Researcher: What is the target, and where does the binder sit?

Modeller: It is a DUF2017 domain-containing protein from Verrucomicrobiota. The binder, a nanobody, is modelled against a largely helical surface and a short adjoining strand.

Researcher: The target sequence is: MRQIEIRLDPALVESLLETINPILEKLESELASPAEFPDEDEILEDFWKSDLLNSQREEMAVIASLFDEDFMQSGRAMIEPQDMDKVIRACSAIRLKLRDTMLGPLSDKQLEEGDLEGLEWTDELQIGYAAYALFASLQELIVSQMSGPGTEEKDPDGLDWGPEDEDLEDER

The starting nanobody, numbered sequentially rather than by an antibody scheme, is: QVQLVESGGGLVQAGGSLRLSCAASGSIARMLTVGWYRQAPGKQRELVAAIVLFVTITYADSVKGRFTLSRDNAKNTVYLQMNSLKPEDTAVYYCNVENVGEYWGQGTQVTVSS

Modelled complex:
């Protein structure tokens, strides 16, 4: 699997990240989703939750590293293969926290399908939804690139989203 | 890779109107930026209008009040309504969408005669 290049407007990303910073700060101290430990051992439960939170912090640090000074100048960042799972989990954590806070008024169907017609936009909903969509799109890009060798085929619905023909293009 | 198909260009008299359409081969509901650029002969490609962060619409100063950008998420289509057209609006108009990548259509010619 190769590196994934992302391209985004740096000013847009900076604005989104500044506005959702309180959400990001909460993810440093609390899990994005309530965790239910399957055992009654309170000491083991404390270690388990601490491990989950440390993992979340590491994942958040990885996604934050994508939007560094080089990104702010070029609008481009590279996701290394070894970081892809961490970026996916960070995207999920951010999206879950956004759903619980800034996007509370929206239904899961509105978020999933993007059916926003007739919605009374507030600044909070606009920025929250924009951030949600950014991280959902980043997650979808990574997942689409994690197909193993020999599964690189045309989209099943017949759309040509990538190279169809064998050529000199680098597809791995 | 997203495929974009523009339509609605053509020849029109000054003061007339055209509506450009850009159909995407996938959902535009989650595109962070969708919009239109144009390139006149001998000039650099320039932004005309864009929907930023799903709701914020930005227009070039030269088209404010005359052009209206909109989108239809159910049809995966973005529209540019161009009113009060001027000869200086003559250009190839390109649909552009940005996600965690950047995609362009092939362009549609708009010619405004005096």
């Amino acid at each position: 699997m190769r590196q994934i290049e992302i391209r985004l407007d740096p000013a847009l990303v900076e604005s989104l990240l500044e506005t959702i910073n309180p959400i990001l700060e909460k993810l440093e101290s609390e899990l994005a989703s309530p965790a239910e430990f399957p055992d009654e051992d309170e000491i083991l439960e404390d270690f388990w939750k601490s491990d989950l939170l440390n993992s979340q912090r590491e994942e958040m640090a990885v996604i934050a590293s994508l939007f560094d000074e080089d990104f702010m100048q070029s609008g481009r960042a590279m996701i290394e293969p070894q970081d892809m799972d961490k970026v996916i989990r960070a995207c999920s954590a951010i999206r879950l926290k956004l759903r619980d806070t800034m996007l509370g008024p929206l239904s899961d169907k509105q978020l999933e399908e993007g059916d926003l017609e007739g919605l009374e936009w507030t600044d909070e909903l606009q920025i929250g939804y924009a951030a949600y969509a950014l991280f959902a799109s980043l997650q979808e890009l990574i997942v689409s690139q994690m197909s193993g060798p020999g599964t690189e085929e045309k989209d099943p619905d017949g759309l040509d989203w990538g190279p169809e023909d064998e050529d000199l293009e680098d597809e791995r | 890779q997203v495929q974009l198909v523009e339509s609605g260009g053509g020849l029109v008299q000054a003061g007339g109107s055209l509506r450009l359409s850009c159909a995407a081969s996938g959902s535009i509901a989650r595109m962070l930026t969708v919009g239109w650029y144009r390139q006149a002969p001998g000039k650099q490609r320039e932004l005309v209008a864009a929907i930023v962060l799903f709701v914020t619409i930005t227009y070039a100063d030269s088209v404010k009040g005359r052009f209206t950008l909109s989108r239809d998420n159910a049809k995966n289509t973005v529209y540019l309504q161009m009113n009060s057209l001027k000869p200086e609006d003559t250009a190839v108009y390109y649909c552009n969408v940005e996600n965690v990548g950047e995609y362009w259509g092939q362009g549609t010619q708009v010619t405004v005669s005096s």

How are changes judged?

Modeller: Every structure is computed, and every outcome comes from comparing predicted interfaces, not from measurement. Each trial alters the best design so far, called the template.

Researcher: Where does Asn99→His, in CDR3, stand relative to the starting template?

Modeller: Behind it in predicted binding. Asn99 lies against the target's Ser137 and hydrogen-bonds to it. The bulkier ring may not fit there, but the variant cannot be placed reliably, so that is an inference.

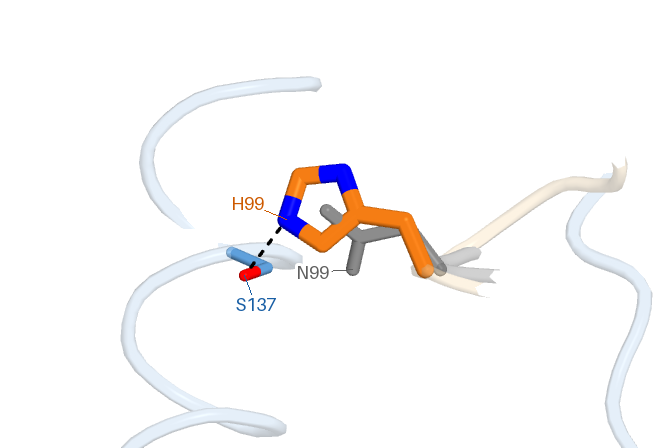
Asn99→His beside target Ser137, with the old side chain gray, the new one orange and target residues blue. Here and below, any dashes link polar atoms that lie close in one sampled model; the text counts only contacts that most of the models share.

Researcher: How would you classify the effect of Arg30→Tyr, in CDR1, on affinity?

Modeller: Enhancing, by prediction, and it becomes the template. Arginine forms a salt bridge with target Glu140 and hydrogen-bonds to the backbone of Leu111 and Glu112, but sits near the target's similarly charged Arg95. Tyrosine keeps the Leu111 bond and rests against Tyr132, Ala133, Ala136 and Glu140. Broader packing and relief from repulsion probably outweigh the lost bonds.

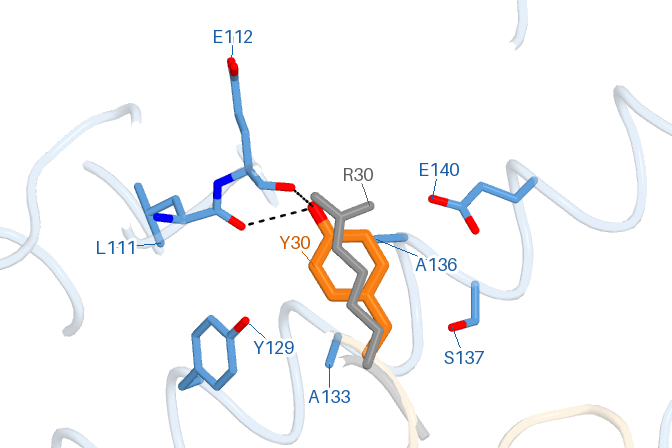
Arg30→Tyr among target Leu111, Glu112, Ala133, Ala136 and Glu140.

Researcher: Does Leu53→Phe + Val55→Ile, in CDR2, improve the fit?

Modeller: No, predicted binding worsens greatly. In the template, Leu53 meets target Leu12 and Gln126, while Val55 meets Trp121 and Gln126. Both replacements add bulk and might crowd this patch, but there is no dependable pose, and neither change is isolated.

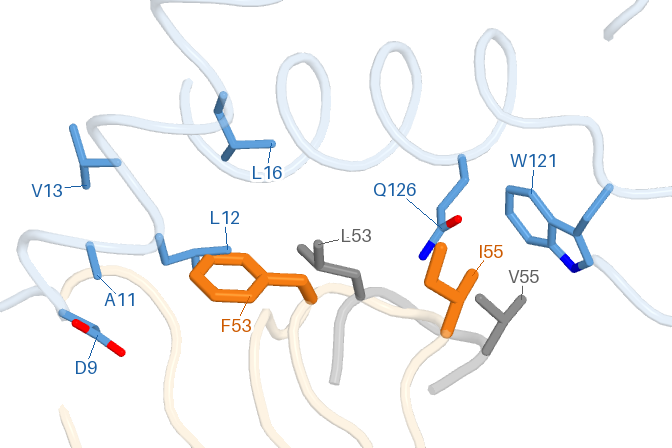
Leu53→Phe + Val55→Ile laid onto the template's pose, near target Leu12, Trp121 and Gln126.

Researcher: Where does Tyr30→Thr rank against the template?

Modeller: Far behind in the predictions. The variant's placement is uncertain, but threonine is probably too short to reach the target's Leu111 backbone or cover Ala133 and Ala136 as the ring does.

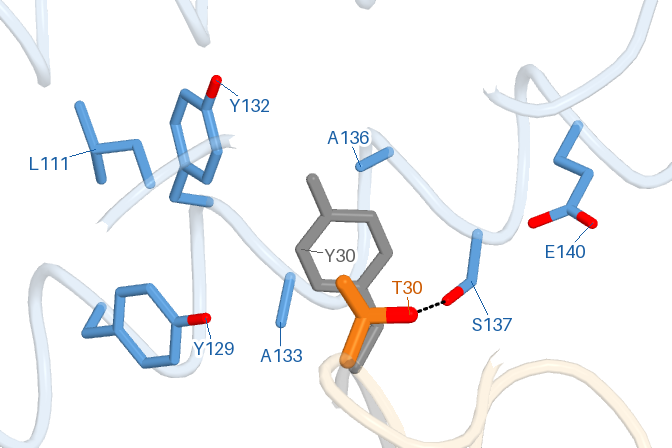
Tyr30→Thr with target Leu111, Tyr132, Ala133 and Ala136.

Researcher: Is Ala29→Ser + Phe54→Leu, spanning CDR1 and CDR2, enhancing, neutral or detrimental?

Modeller: About neutral for computed affinity, so the template stays. Ala29 only grazes the target, whereas serine hydrogen-bonds to its Glu140. Leucine keeps phenylalanine's contacts with target Tyr129 and Ala130 but loses Trp121. Elsewhere on the binder, Thr56 gains a hydrogen bond and Asn99 loses its own, so gains and losses may cancel.

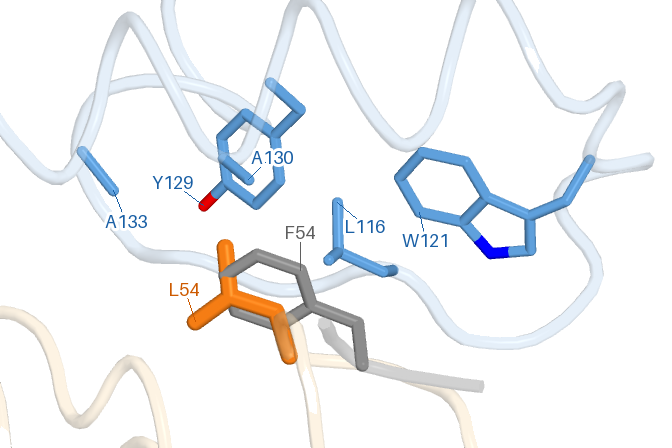
Phe54→Leu beside target Trp121, Tyr129 and Ala130.

Researcher: Does Leu53→Ala make the surfaces more complementary?

Modeller: No, modelled binding weakens. Leucine presses against target Leu12 and Gln126, with a backbone hydrogen bond to the latter. Alanine merely brushes them and loses that bond, suggesting that a methyl group leaves this spot underfilled.

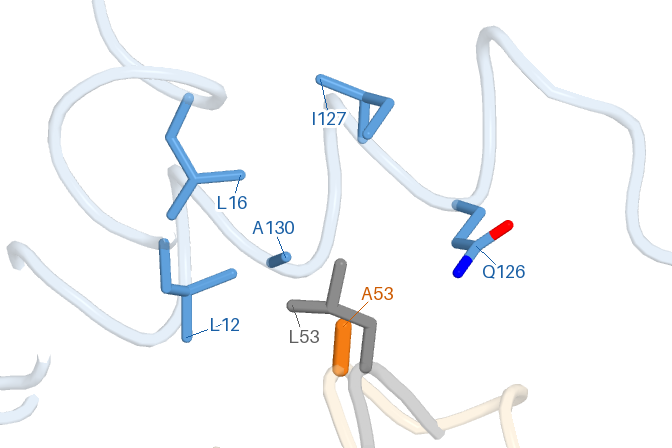
Leu53→Ala near target Leu12, Gln126 and Ala130.

Researcher: How does Val55→Arg + Asn99→Ser compare with the template?

Modeller: It is predicted to be far ahead, and both changes carry forward. Arginine preserves valine's packing against target Trp121 and Gln126, adding a salt bridge to Asp123 and a hydrogen bond to Gln126. Serine gives up asparagine's hydrogen bonds to target Ala133 and Ser137, while the backbone of binder Tyr30 picks up Ser137. Arginine's reach and charge offer a plausible explanation, though the gain belongs to the pair.

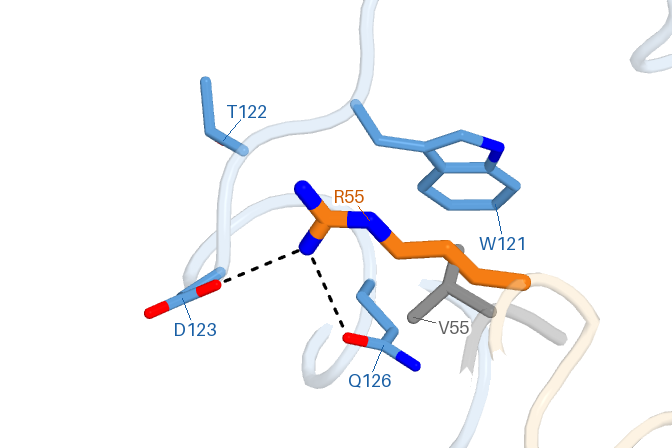
Val55→Arg with target Trp121, Asp123 and Gln126.

Researcher: What kind of effect does Leu53→Thr have on affinity?

Modeller: A strongly detrimental one, as modelled. No trustworthy pose emerges, but a shorter, polar side chain is probably a poor substitute for leucine against the target's hydrophobic Leu12.

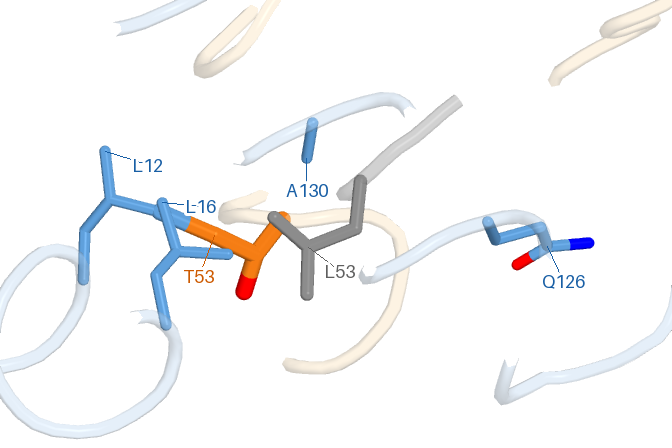
Leu53→Thr near target Leu12, Leu16 and Gln126.

Researcher: Does Leu53→Ala + Val100→Leu, in CDR2 and CDR3, improve the interface?

Modeller: No, expected binding falls sharply. Alanine keeps the backbone bond to target Gln126 but loses leucine's packing, and binder Leu32 and Phe54 shed some contacts too. Leu100 touches the same target residues as valine, including Ile6, Leu8, Leu138 and Leu141, and retains the backbone bond to Arg7. The contacts leave its part in the decline unexplained.

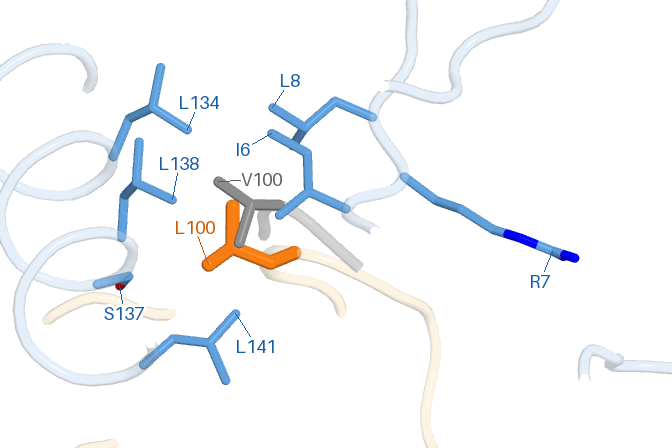
Val100→Leu among target Ile6, Leu8, Leu138 and Leu141.

Researcher: Where does Leu32→Ile + Val100→Leu stand?

Modeller: Far behind the template in predicted binding. Leu32, in CDR1, normally lies against target Ala130, Ala133 and Leu134. Isoleucine branches closer to the backbone and may suit that helix less well, or the larger residue at binder position 100 may be responsible. With no reliable pose, both remain conjectures.

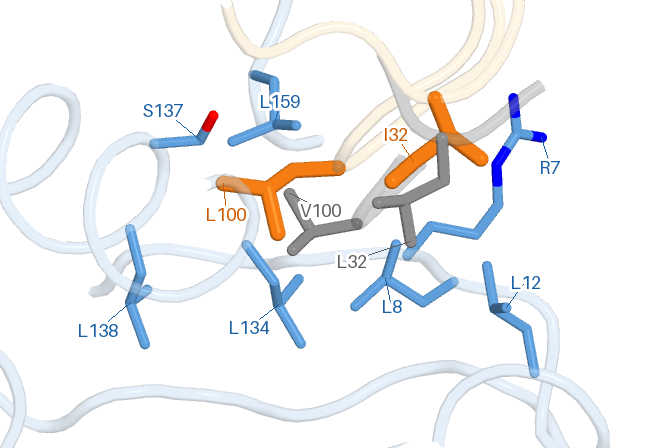
Leu32→Ile + Val100→Leu with target Leu8, Leu12, Leu134 and Leu138.

Researcher: How would you class Leu32→Val + Arg55→His?

Modeller: As highly detrimental to computed affinity. Valine makes no lasting target contact where leucine reached the helix. Histidine still meets target Trp121 and Gln126 but, being shorter and mostly uncharged, lacks the Asp123 salt bridge. The binder also shifts, and either loss could contribute.

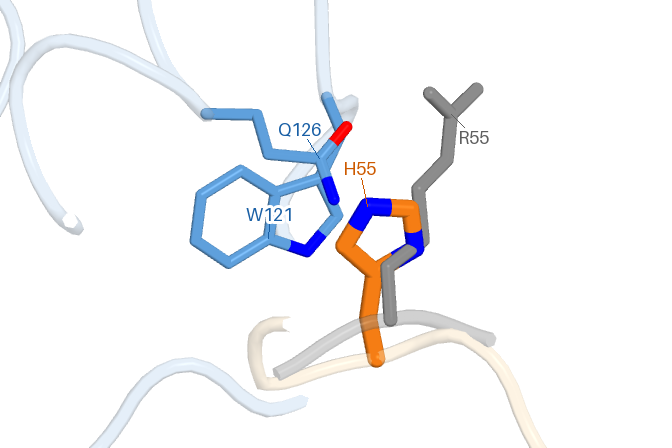
Arg55→His beside target Trp121 and Gln126, with the old binder laid onto the new pose.

Researcher: Does Ala29→Val + Thr56→Met, in CDR1 and CDR2, give a closer fit?

Modeller: No, binding is predicted to be much worse. Both original residues touch the target only lightly. Valine gains packing against target Glu113, while methionine finds no steady partner. Binder Leu32, Leu53 and Phe54 all lose some packing, so extra bulk at the edge may unsettle the centre.

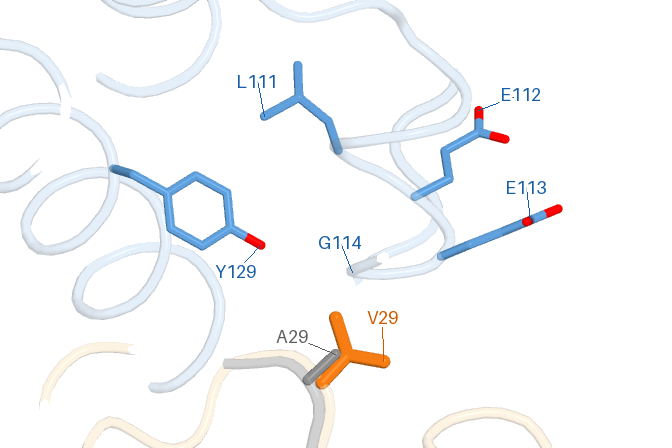
Ala29→Val near target Glu113, Gly114 and Tyr129.

Researcher: Where does Tyr30→His + Gly101→Leu fall relative to the template?

Modeller: Ahead in modelled binding, making it the new template. Histidine retains the hydrogen bonds to target Leu111 and Ser137 and still covers Ala133 and Ala136, trading Tyr132 and Glu140 for Glu112. In CDR3, leucine exchanges glycine's backbone bond to target Arg7 for packing against Ile6 and Leu141. Burying more hydrophobic surface may help, but neither change is tested alone.

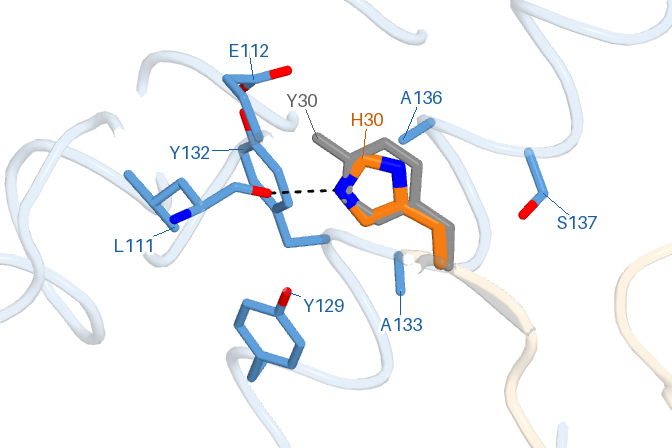
Tyr30→His among target Leu111, Glu112, Ala133 and Ser137.

Researcher: Is Phe54→Gly + Val100→Trp helpful, neutral or harmful?

Modeller: Very harmful to predicted affinity. Phe54 spans target Leu116, Trp121, Tyr129, Ala130 and Ala133, whereas glycine just skims Leu116. Tryptophan reaches target Val13, Phe67 and Leu134 and adds hydrogen bonds, but leaves Leu141. Those gains may not repay the missing ring, or tryptophan's bulk may carry its own cost.

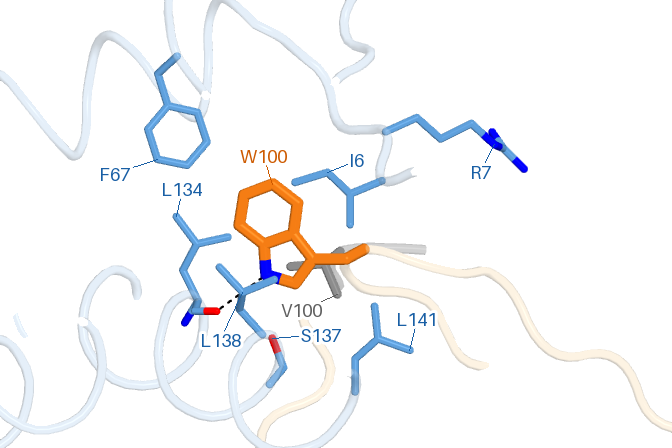
Val100→Trp among target Ile6, Phe67, Leu134 and Ser137.

Researcher: Does Phe54→Pro + Leu101→Ile improve complementarity?

Modeller: No, computed binding drops steeply. Proline meets only target Trp121 and Gln126, and isoleucine keeps Leu141 but loses Ile6. The binder moves, and its Leu53 leaves target Leu12 and Gln126 for Tyr129. Proline's constrained backbone may reshape CDR2, although the two effects cannot be separated.

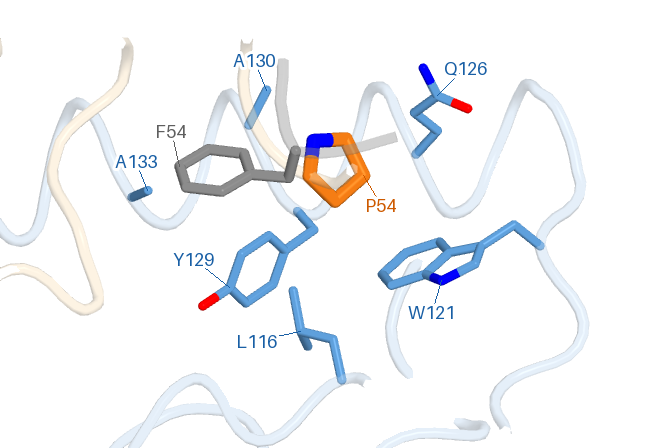
Phe54→Pro with target Trp121, Gln126, Tyr129 and Ala130.

Researcher: Which design is best overall?

Modeller: The one carrying Arg30→His + Val55→Arg + Asn99→Ser + Gly101→Leu. Its interface is modelled with confidence, and it is predicted to bind far better than the start.

Its sequence is: QVQLVESGGGLVQAGGSLRLSCAASGSIAHMLTVGWYRQAPGKQRELVAAIVLFRTITYADSVKGRFTLSRDNAKNTVYLQMNSLKPEDTAVYYCNVESVLEYWGQGTQVTVSS

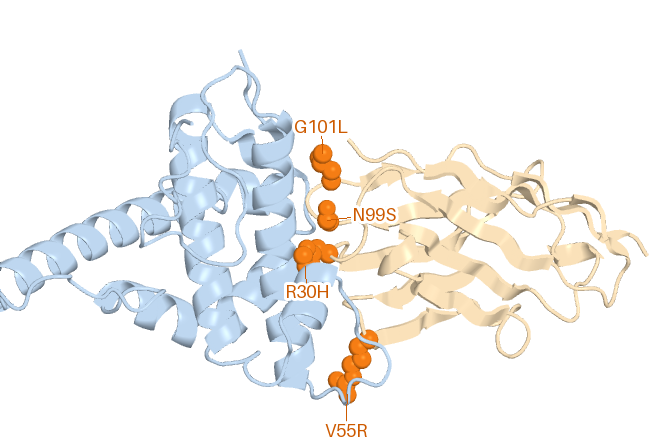
The final complex, with the target pale blue, the binder pale orange and side chains that differ from the start as orange spheres.

Researcher: What does this target want from a binder?

Modeller: The predictions favor a closely fitted hydrophobic centre. On the binder, that means leucines at 32 and 53 and phenylalanine at 54 against the helices, with Val100 and Leu101 where strand meets helix and Val100 bonded to the target's Arg7 backbone.

Around that centre, they favor a ring capable of hydrogen bonding at binder position 30, reaching target Leu111, and a long, positive side chain at 55, reaching target Asp123. A small serine is accommodated at binder position 99.

They disfavor alanine or threonine at 53, threonine at 30 and histidine at 99. Replacing Leu32, enlarging Val100, putting glycine or proline at 54, and adding bulk at 29 and 56 also look best avoided, though that evidence, like the support for Arg55 and Leu101, comes only from paired changes.